Client: The site on Immunity protein 50 is mostly strands, with exposed leucine, isoleucine and alanine side chains among glutamines and acidic residues. How does a nanobody cover the greasy parts while satisfying their polar neighbours?

The target is: MRITLTALHSDPSSALWVDFRCAFGEGRGQWLGAPPQVAQEHEVELSLEDEFRWQHNLWASAGPEPQMTRDKDGLHITGQLLQVDEDGGAALAIGASIILLSVQGCTRPLPGFISLLARQVSLQPLAL

The starting nanobody is: QVQLQESGGGLVQPGGSLRLSCAASGTDRVLKVLGWYRQAPGKERELVASITIDGYPLYAESVEGRFTISRDNVKNTLYLQMNSLKPEDTAMYYCRDFFSKSWGQGTQVTVSS

Computed backbone of the complex, before any changes:
Amino acid sequence: MRITLTALHSDPSSALWVDFRCAFGEGRGQWLGAPPQVAQEHEVELSLEDEFRWQHNLWASAGPEPQMTRDKDGLHITGQLLQVDEDGGAALAIGASIILLSVQGCTRPLPGFISLLARQVSLQPLAL
Amino acid sequence: QVQLQESGGGLVQPGGSLRLSCAASGTDRVLKVLGWYRQAPGKERELVASITIDGYPLYAESVEGRFTISRDNVKNTLYLQMNSLKPEDTAMYYCRDFFSKSWGQGTQVTVSS
Repeated sequence: MRITLTALHSDPSSALWVDFRCAFGEGRGQWLGAPPQVAQEHEVELSLEDEFRWQHNLWASAGPEPQMTRDKDGLHITGQLLQVDEDGGAALAIGASIILLSVQGCTRPLPGFISLLARQVSLQPLAL
Repeated sequence: QVQLQESGGGLVQPGGSLRLSCAASGTDRVLKVLGWYRQAPGKERELVASITIDGYPLYAESVEGRFTISRDNVKNTLYLQMNSLKPEDTAMYYCRDFFSKSWGQGTQVTVSS
């Protein structure tokens, strides 16, 4: 997913957090690469480290418009849940981009549109 | 340890076709979500297409209707059929296994008259 960095934040744990915008809106996540600068553009893989449970922090959406927004509660994502494996490993599409997550208790037919609330967001830059 | 090897790149005229292949080795498991990325000169990598284990495809808007992603789960092989090629499709094309985070070495596609 292509993002533009809009802010950098350090916390007492020495984790680097970034604010970003993308084609689907805006977000915030932990930066897993070399320290970046504001206004830089990056291709990243976004991962959600939360434990997602159906009807708790992940639920059905009418779709189909991909969206990403952040607020005081966390990162809100609407996208298409493509695949959930027996071990809970899952792939979510936002547009053509792929987000990896873990999902428990999903009983709806897939692929299907979902919304989720994430609080443990990581960004891995795709520098070769 | 998953290893990915691309092939099928080359020089082609505008409007031509190429078929890329990506062979997986170093595992006997069927890989889950697979994709094709490309990197044009002076640009960052971008996702071109992805496919689930069950064959559900997704495409970037710039290639939809021209490219077809497919896979053979018996051979553990990923394909990209590229039709109606344009000069802007010129790039190094990379195979991606999302869950192992493995990359291939790439195959060059050049579209030039």

Consultant: We can compare each candidate with the best design so far. None of these binders has been made or tested, so structures and outcomes alike are predictions. Substituted residues are always the binder's, and the partners they touch are the target's. Numbering runs sequentially along each chain, not by an antibody scheme.

Client: Binder Val33 grazes target Gln83 and Ala91, Tyr56 hydrogen-bonds to Gln80 and lies against Leu82 and Pro111, and Arg96 forms a salt bridge with Glu45. Evaluate Val33Ser/Tyr56Lys/Arg96Lys: better binder, worse binder, or equivalent?

Consultant: A far worse binder, by prediction. No reliable pose emerges, so contacts cannot tell us which substitution is responsible.

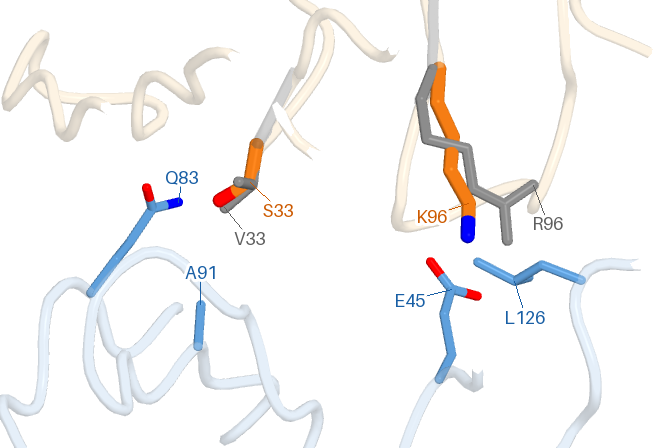
Val33Ser/Arg96Lys is laid onto the starting pose near target Glu45, Gln83 and Ala91, with old side chains gray, new ones orange and target residues blue. Dashes in these pictures mark polar contacts in a single prediction; the text goes by what most predictions agree on, which may be fewer bonds.

Client: Binder Leu58, like Tyr56 in CDR2, rests on target Leu82. Does Val33Leu/Tyr56Phe/Leu58Tyr improve binding, or is it a liability?

Consultant: It's a predicted liability. Tyr58 reaches Leu82 and Ala93, and Leu33 makes only glancing contacts. Phe56 keeps Pro111 but loses Leu82 and, having no hydroxyl, the Gln80 hydrogen bond. Those losses may outweigh the added contact.

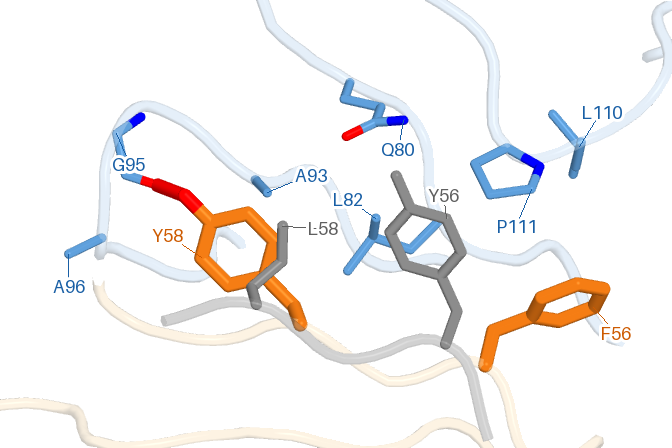
Leu58Tyr/Tyr56Phe is shown with target Gln80, Leu82, Ala93 and Pro111.

Client: In CDR1, Lys32 pairs with target Asp85 and Asp87; in CDR3, Phe98 covers Glu45, Ile98 and Leu100. With Lys32Arg/Val33Leu/Phe98Leu, does the binder become less sticky?

Consultant: No, it is predicted to become stickier, and this is now the best design so far. Arg32 gives up Asp87 but keeps the Asp85 salt bridge and adds a backbone hydrogen bond to Gln83. Binder Leu98 touches only target Ile98, while Leu33 brushes Gln83, Ala91, Ile98 and Leu100. The loops may settle more comfortably, though no single substitution can take the credit.

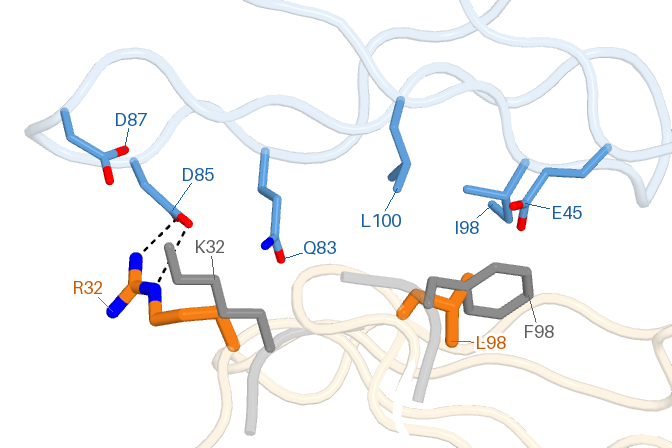
Lys32Arg/Phe98Leu is shown with target Gln83, Asp85, Asp87, Ile98 and Leu100.

Client: Binder Ile53 makes a backbone hydrogen bond to Gln83, Leu33 skims the surface, and Leu58 still meets Leu82. Rate Leu33His/Ile53Tyr/Leu58Ser: helps, hurts, or neutral?

Consultant: It hurts badly in the prediction, leaving no dependable pose. Polar side chains at 33 and 58 may suit this greasy surface poorly, but the bulk of Tyr53 could also matter.

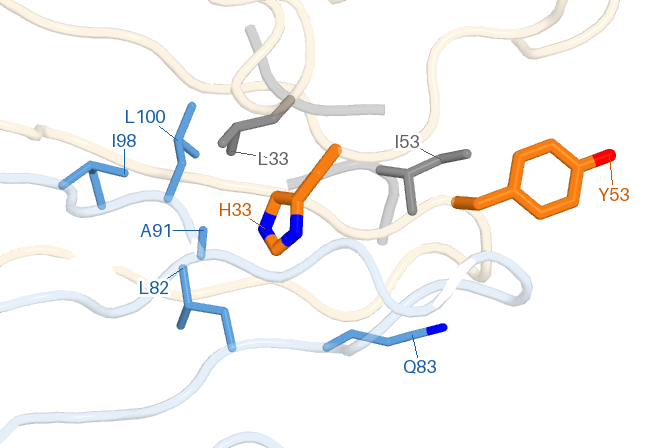
Leu33His/Ile53Tyr is shown with target Leu82, Gln83 and Ala91.

Client: Binder Arg29 in CDR1 has no steady partner, whereas Leu58 has Leu82. Is Arg29Lys/Leu58Val a better binder, a worse one, or equivalent?

Consultant: A better binder, as modelled, and both substitutions carry forward. Val58 keeps Leu82 and adds Ala96, while Lys29 makes no lasting contact either. A snug fit of the compact, branched valine is the likelier explanation, although it is not isolated here.

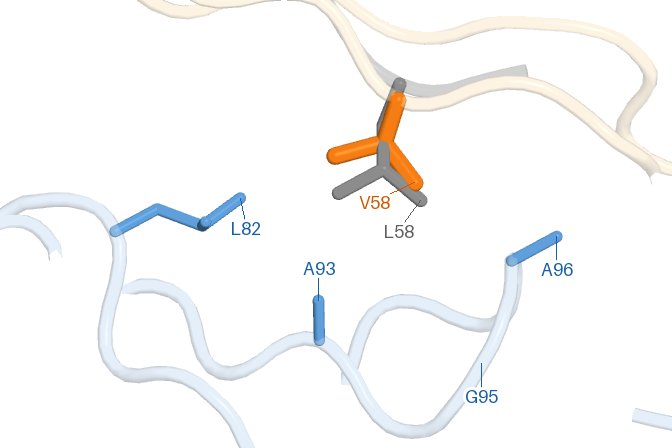
Leu58Val is shown with target Leu82, Ala93, Gly95 and Ala96.

Client: Val58 now sits against Leu82 and Ala96, and binder Leu98 against target Ile98. Does Val58Ala/Leu98Phe improve binding, or is it a liability?

Consultant: It's a large predicted liability. Phe98 touches both Ile98 and Leu100, but Ala58 loses steady contact with the target. Alanine is probably too short, and the restored ring either fails to compensate or adds its own cost.

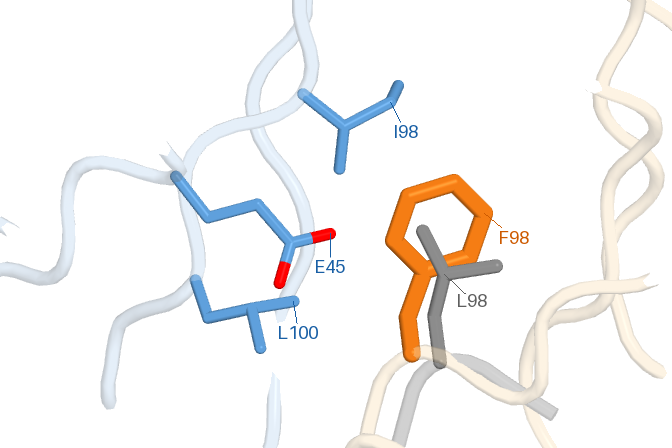
Leu98Phe is shown with target Glu45, Ile98 and Leu100.

Client: Binder Thr52 contacts Leu82 and Gln83, Tyr56 spans Gln80, Leu82 and Pro111, and Phe99 in CDR3 lies over Gly89, Ala90 and Leu100. Does Thr52Ile/Tyr56Ala/Phe99Trp make the binder less sticky?

Consultant: Yes, it is expected to be far less sticky. Ile52 and Trp99 keep their predecessors' partners, but Ala56 holds none, and Arg32 loses its backbone bond to Gln83. Stripping the side chain at 56 is a plausible main cost.

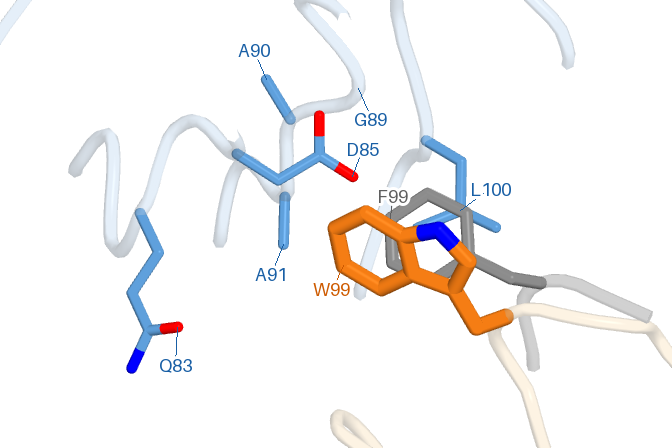
Phe99Trp is shown with target Gly89, Ala90 and Leu100.

Client: Binder Ser50 in CDR2 touches Ile98, Leu33 only grazes the strands, and Phe99 covers Gly89, Ala90 and Leu100. Rate Leu33Phe/Ser50Gly/Phe99Ile: helps, hurts, or neutral?

Consultant: It hurts predicted binding greatly. Phe33 settles against Ala91 and Leu100, but Gly50 scarcely reaches Ile98, Ile99 merely brushes Leu100, and Arg32 loses its bond to Gln83. A flat ring at 99 probably covers the small glycine and alanine better than a branched chain can.

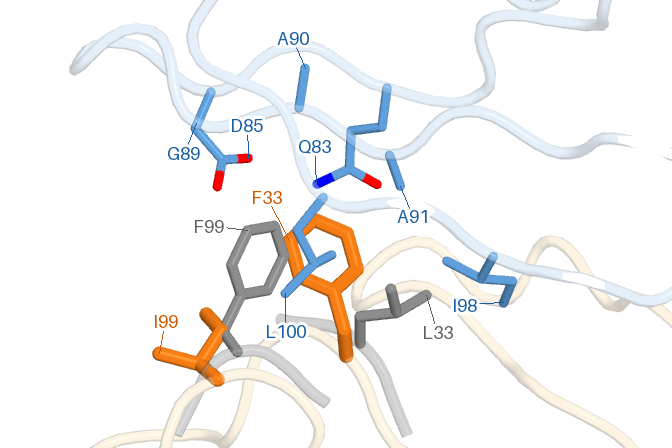
Leu33Phe/Phe99Ile is shown with target Gly89, Ala90, Ala91 and Leu100.

Client: Binder Arg96 in CDR3 pairs with Glu45, and Tyr56 engages Gln80, Leu82 and Pro111. Evaluate Tyr56Ile/Arg96Lys: better, worse, or equivalent?

Consultant: A worse binder, as computed. Lys96 preserves the salt bridge, but Ile56 retains only Pro111, and Val58 trades Leu82 for Ile98. Uncovering target Leu82 seems a likelier cause than exchanging one positive residue for another.

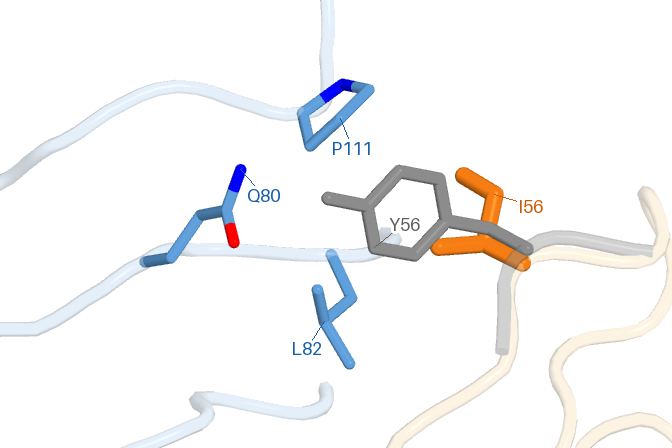
Tyr56Ile is shown with target Gln80, Leu82 and Pro111.

Client: Binder Arg32 holds Gln83 and Asp85, while the rings of Tyr56 and Phe99 cover the patches around Leu82 and Leu100. Is Arg32Asn/Tyr56Thr/Phe99Asn an improvement or a liability?

Consultant: A severe liability, according to the prediction. Asn32 hydrogen-bonds to Asp85 but cannot form a salt bridge. Thr56 hardly reaches Leu82 and Pro111, and Asn99 only skims Leu100. These smaller polar residues probably sacrifice charge pairing and nonpolar burial together.

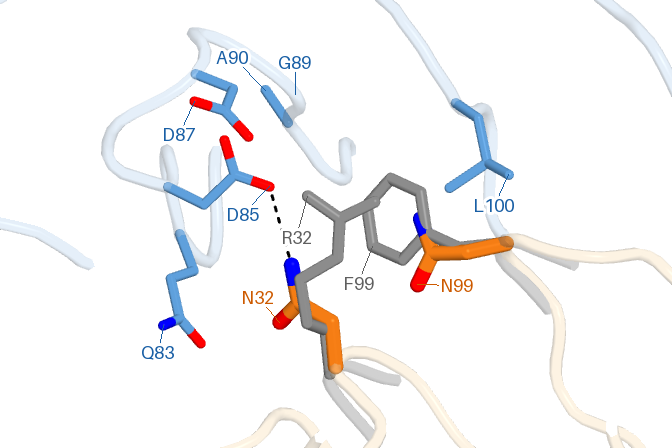
Arg32Asn/Phe99Asn is shown with target Gln83, Asp85, Gly89, Ala90 and Leu100.

Client: Binder Leu33 lightly touches Gln83, Ala91, Ile98 and Leu100, and Tyr56 has Gln80, Leu82 and Pro111. With Leu33Val/Tyr56Met, is the binder less sticky?

Consultant: Yes, much less sticky in the model. Val33 grazes only Ala91, and Met56 keeps only Pro111. Val58 also leaves Leu82, and Arg32 loses its Gln83 bond. Hydrophobic character alone seems insufficient if the side chains miss their partners.

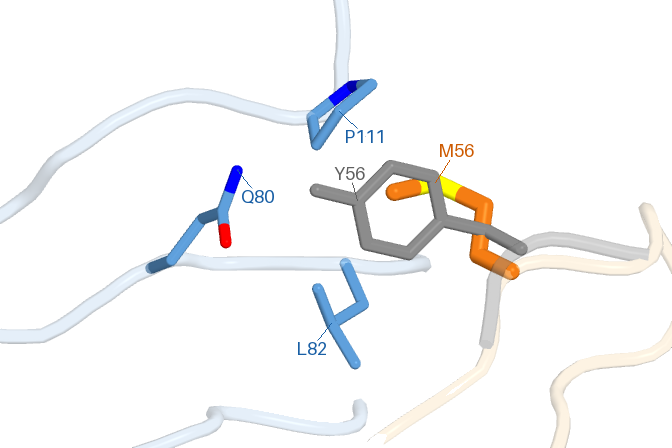
Tyr56Met is shown with target Gln80, Leu82 and Pro111.

Client: Binder Ser50 leans on Ile98, and Tyr56 on Leu82 and Pro111 beside its Gln80 bond. Rate Ser50Thr/Tyr56Thr: helps, hurts, or neutral?

Consultant: It hurts, by prediction. Thr50 still meets Ile98, although the binder's framework Leu47 no longer does. Thr56 loses Gln80 and makes only faint contact with Leu82 and Pro111, which suggests that it is too short.

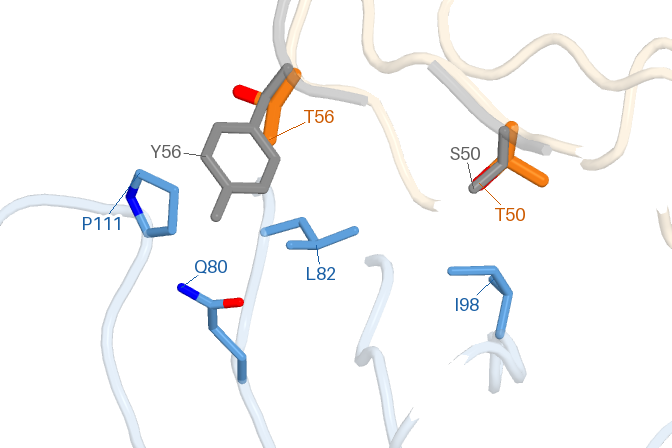
Tyr56Thr/Ser50Thr is shown with target Gln80, Leu82, Ile98 and Pro111.

Client: Binder Ser50 rests on target Ile98, which Leu33 also brushes. Does Leu33Pro/Ser50Asn improve binding, or is it a liability?

Consultant: It's a major predicted liability, despite new contacts. Pro33 presses on Ile98 and Leu100, and Asn50 adds a hydrogen bond to the backbone of target Ala96. However, Arg32 loses its Gln83 bond and its packing against Asp85. Proline's constrained backbone may distort CDR1.

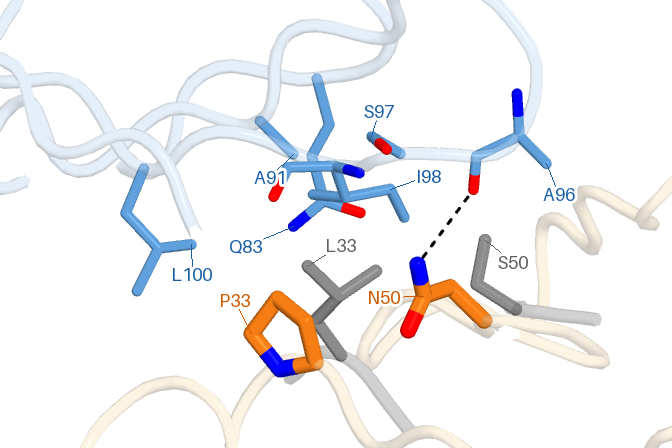
Leu33Pro/Ser50Asn is shown with target Gln83, Ala96, Ile98 and Leu100.

Client: Again take Ser50, on Ile98, and Tyr56, on Gln80, Leu82 and Pro111. Does Ser50Ala/Tyr56Leu leave the binder less sticky?

Consultant: No, it is predicted to be about equally sticky, and the best design so far stays unchanged. Ala50 only grazes Ile98, which Val58 now reaches. Leu56 loses the Gln80 hydrogen bond but keeps both Leu82 and Pro111. Covering that pair may therefore matter more than the bond or the aromatic ring.

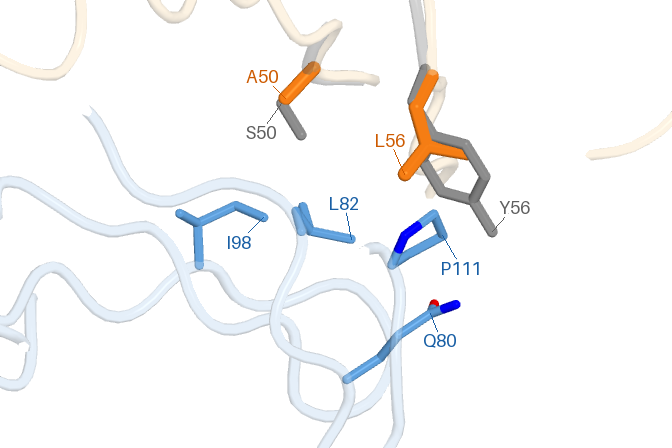
Tyr56Leu/Ser50Ala is shown with target Gln80, Leu82, Ile98 and Pro111.

Client: Binder Arg32 has its Asp85 salt bridge and Gln83 backbone bond, next to the loosely touching Leu33. Rate Arg32Val/Leu33Ile: helps, hurts, or neutral?

Consultant: It hurts computed binding. Val32 rests against Gln83 and Asp85, and Ile33 against Ala91 and Ile98, but both polar interactions at 32 disappear. Added packing apparently does not repay taking a charged partner away from the aspartate.

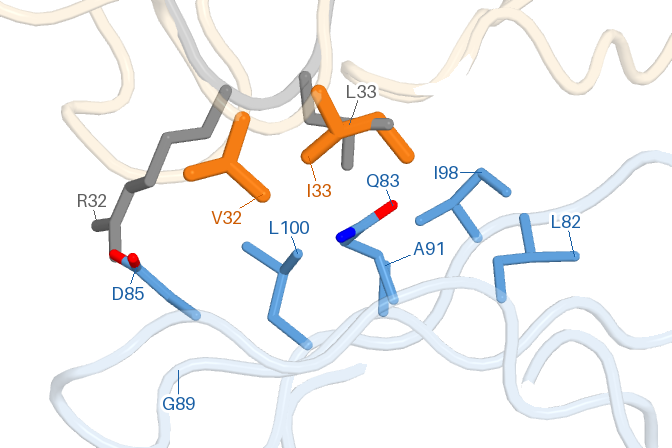
Arg32Val/Leu33Ile is shown with target Gln83, Asp85, Ala91 and Ile98.

Client: Binder Val58 contacts Leu82 and Ala96, and Phe99 contacts Gly89, Ala90 and Leu100. Evaluate Val58Tyr/Phe99Trp: better binder, worse binder, or equivalent?

Consultant: A far worse binder, as predicted. Tyr58 touches Leu82, Ala93, Gly95 and Ile98 and hydrogen-bonds to the Gly95 backbone, while Trp99 keeps the old partners. Yet Arg32 loses its Gln83 bond, Thr52 leaves Leu82, and binder Glu44 sits near the like charge of target Glu43. The larger rings may shift the whole binder out of register.

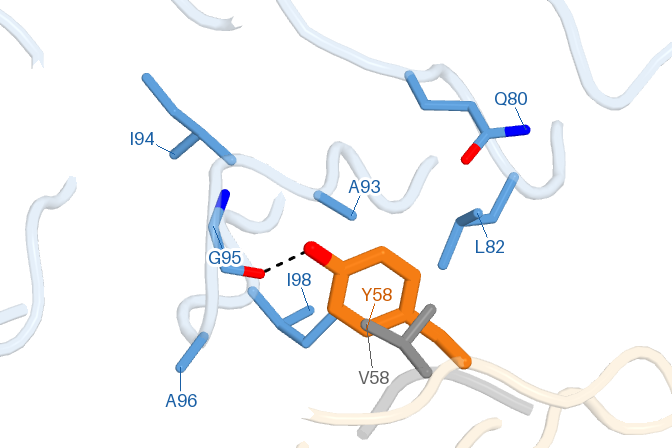
Val58Tyr is shown with target Leu82, Ala93, Gly95, Ala96 and Ile98.

Client: Which design comes out best overall?

Consultant: The one carrying Arg29Lys/Lys32Arg/Val33Leu/Leu58Val/Phe98Leu. It is predicted to bind far better than the start, with a confidently modelled interface.

Its sequence is: QVQLQESGGGLVQPGGSLRLSCAASGTDKVLRLLGWYRQAPGKERELVASITIDGYPVYAESVEGRFTISRDNVKNTLYLQMNSLKPEDTAMYYCRDLFSKSWGQGTQVTVSS

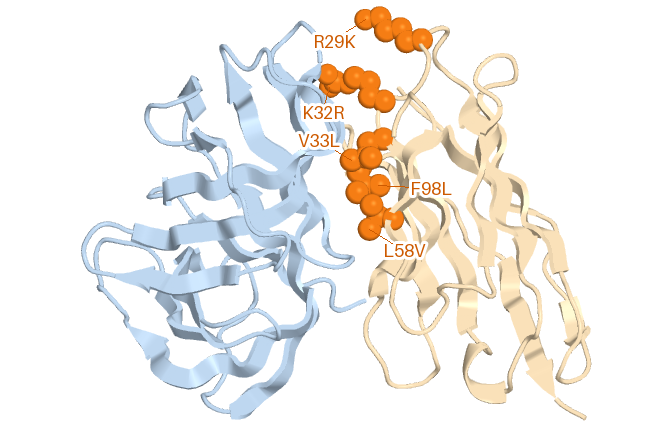
The whole final complex is shown with the target pale blue, the binder pale orange and side chains that differ from the start as orange spheres.

Client: So what does this target want from a binder?

Consultant: The predictions favor closely fitted nonpolar side chains, with positive partners for the acids. Binder Arg32 pairs with target Asp85, and Arg96 with Glu45. Position 56 should cover both Leu82 and Pro111, as tyrosine does and as leucine does alongside Ala50. Compact Val58 suits Leu82 and Ala96, Leu98 suits target Ile98, and Phe99 suits Gly89, Ala90 and Leu100. The binder's Ser50 and Thr52 add packing, while its framework Tyr37 and Glu44 hydrogen-bond to target Glu45 and the Glu43 backbone, respectively.

Because the substitutions come in groups, these preferences are inferences. The predictions argue against small or polar replacements at 56, 58 and 99, uncharged residues at 32, and proline at 33. They also disfavor candidates with tyrosine at 58 or tryptophan at 99, so avoid adding bulk where it costs contacts that the binder already makes.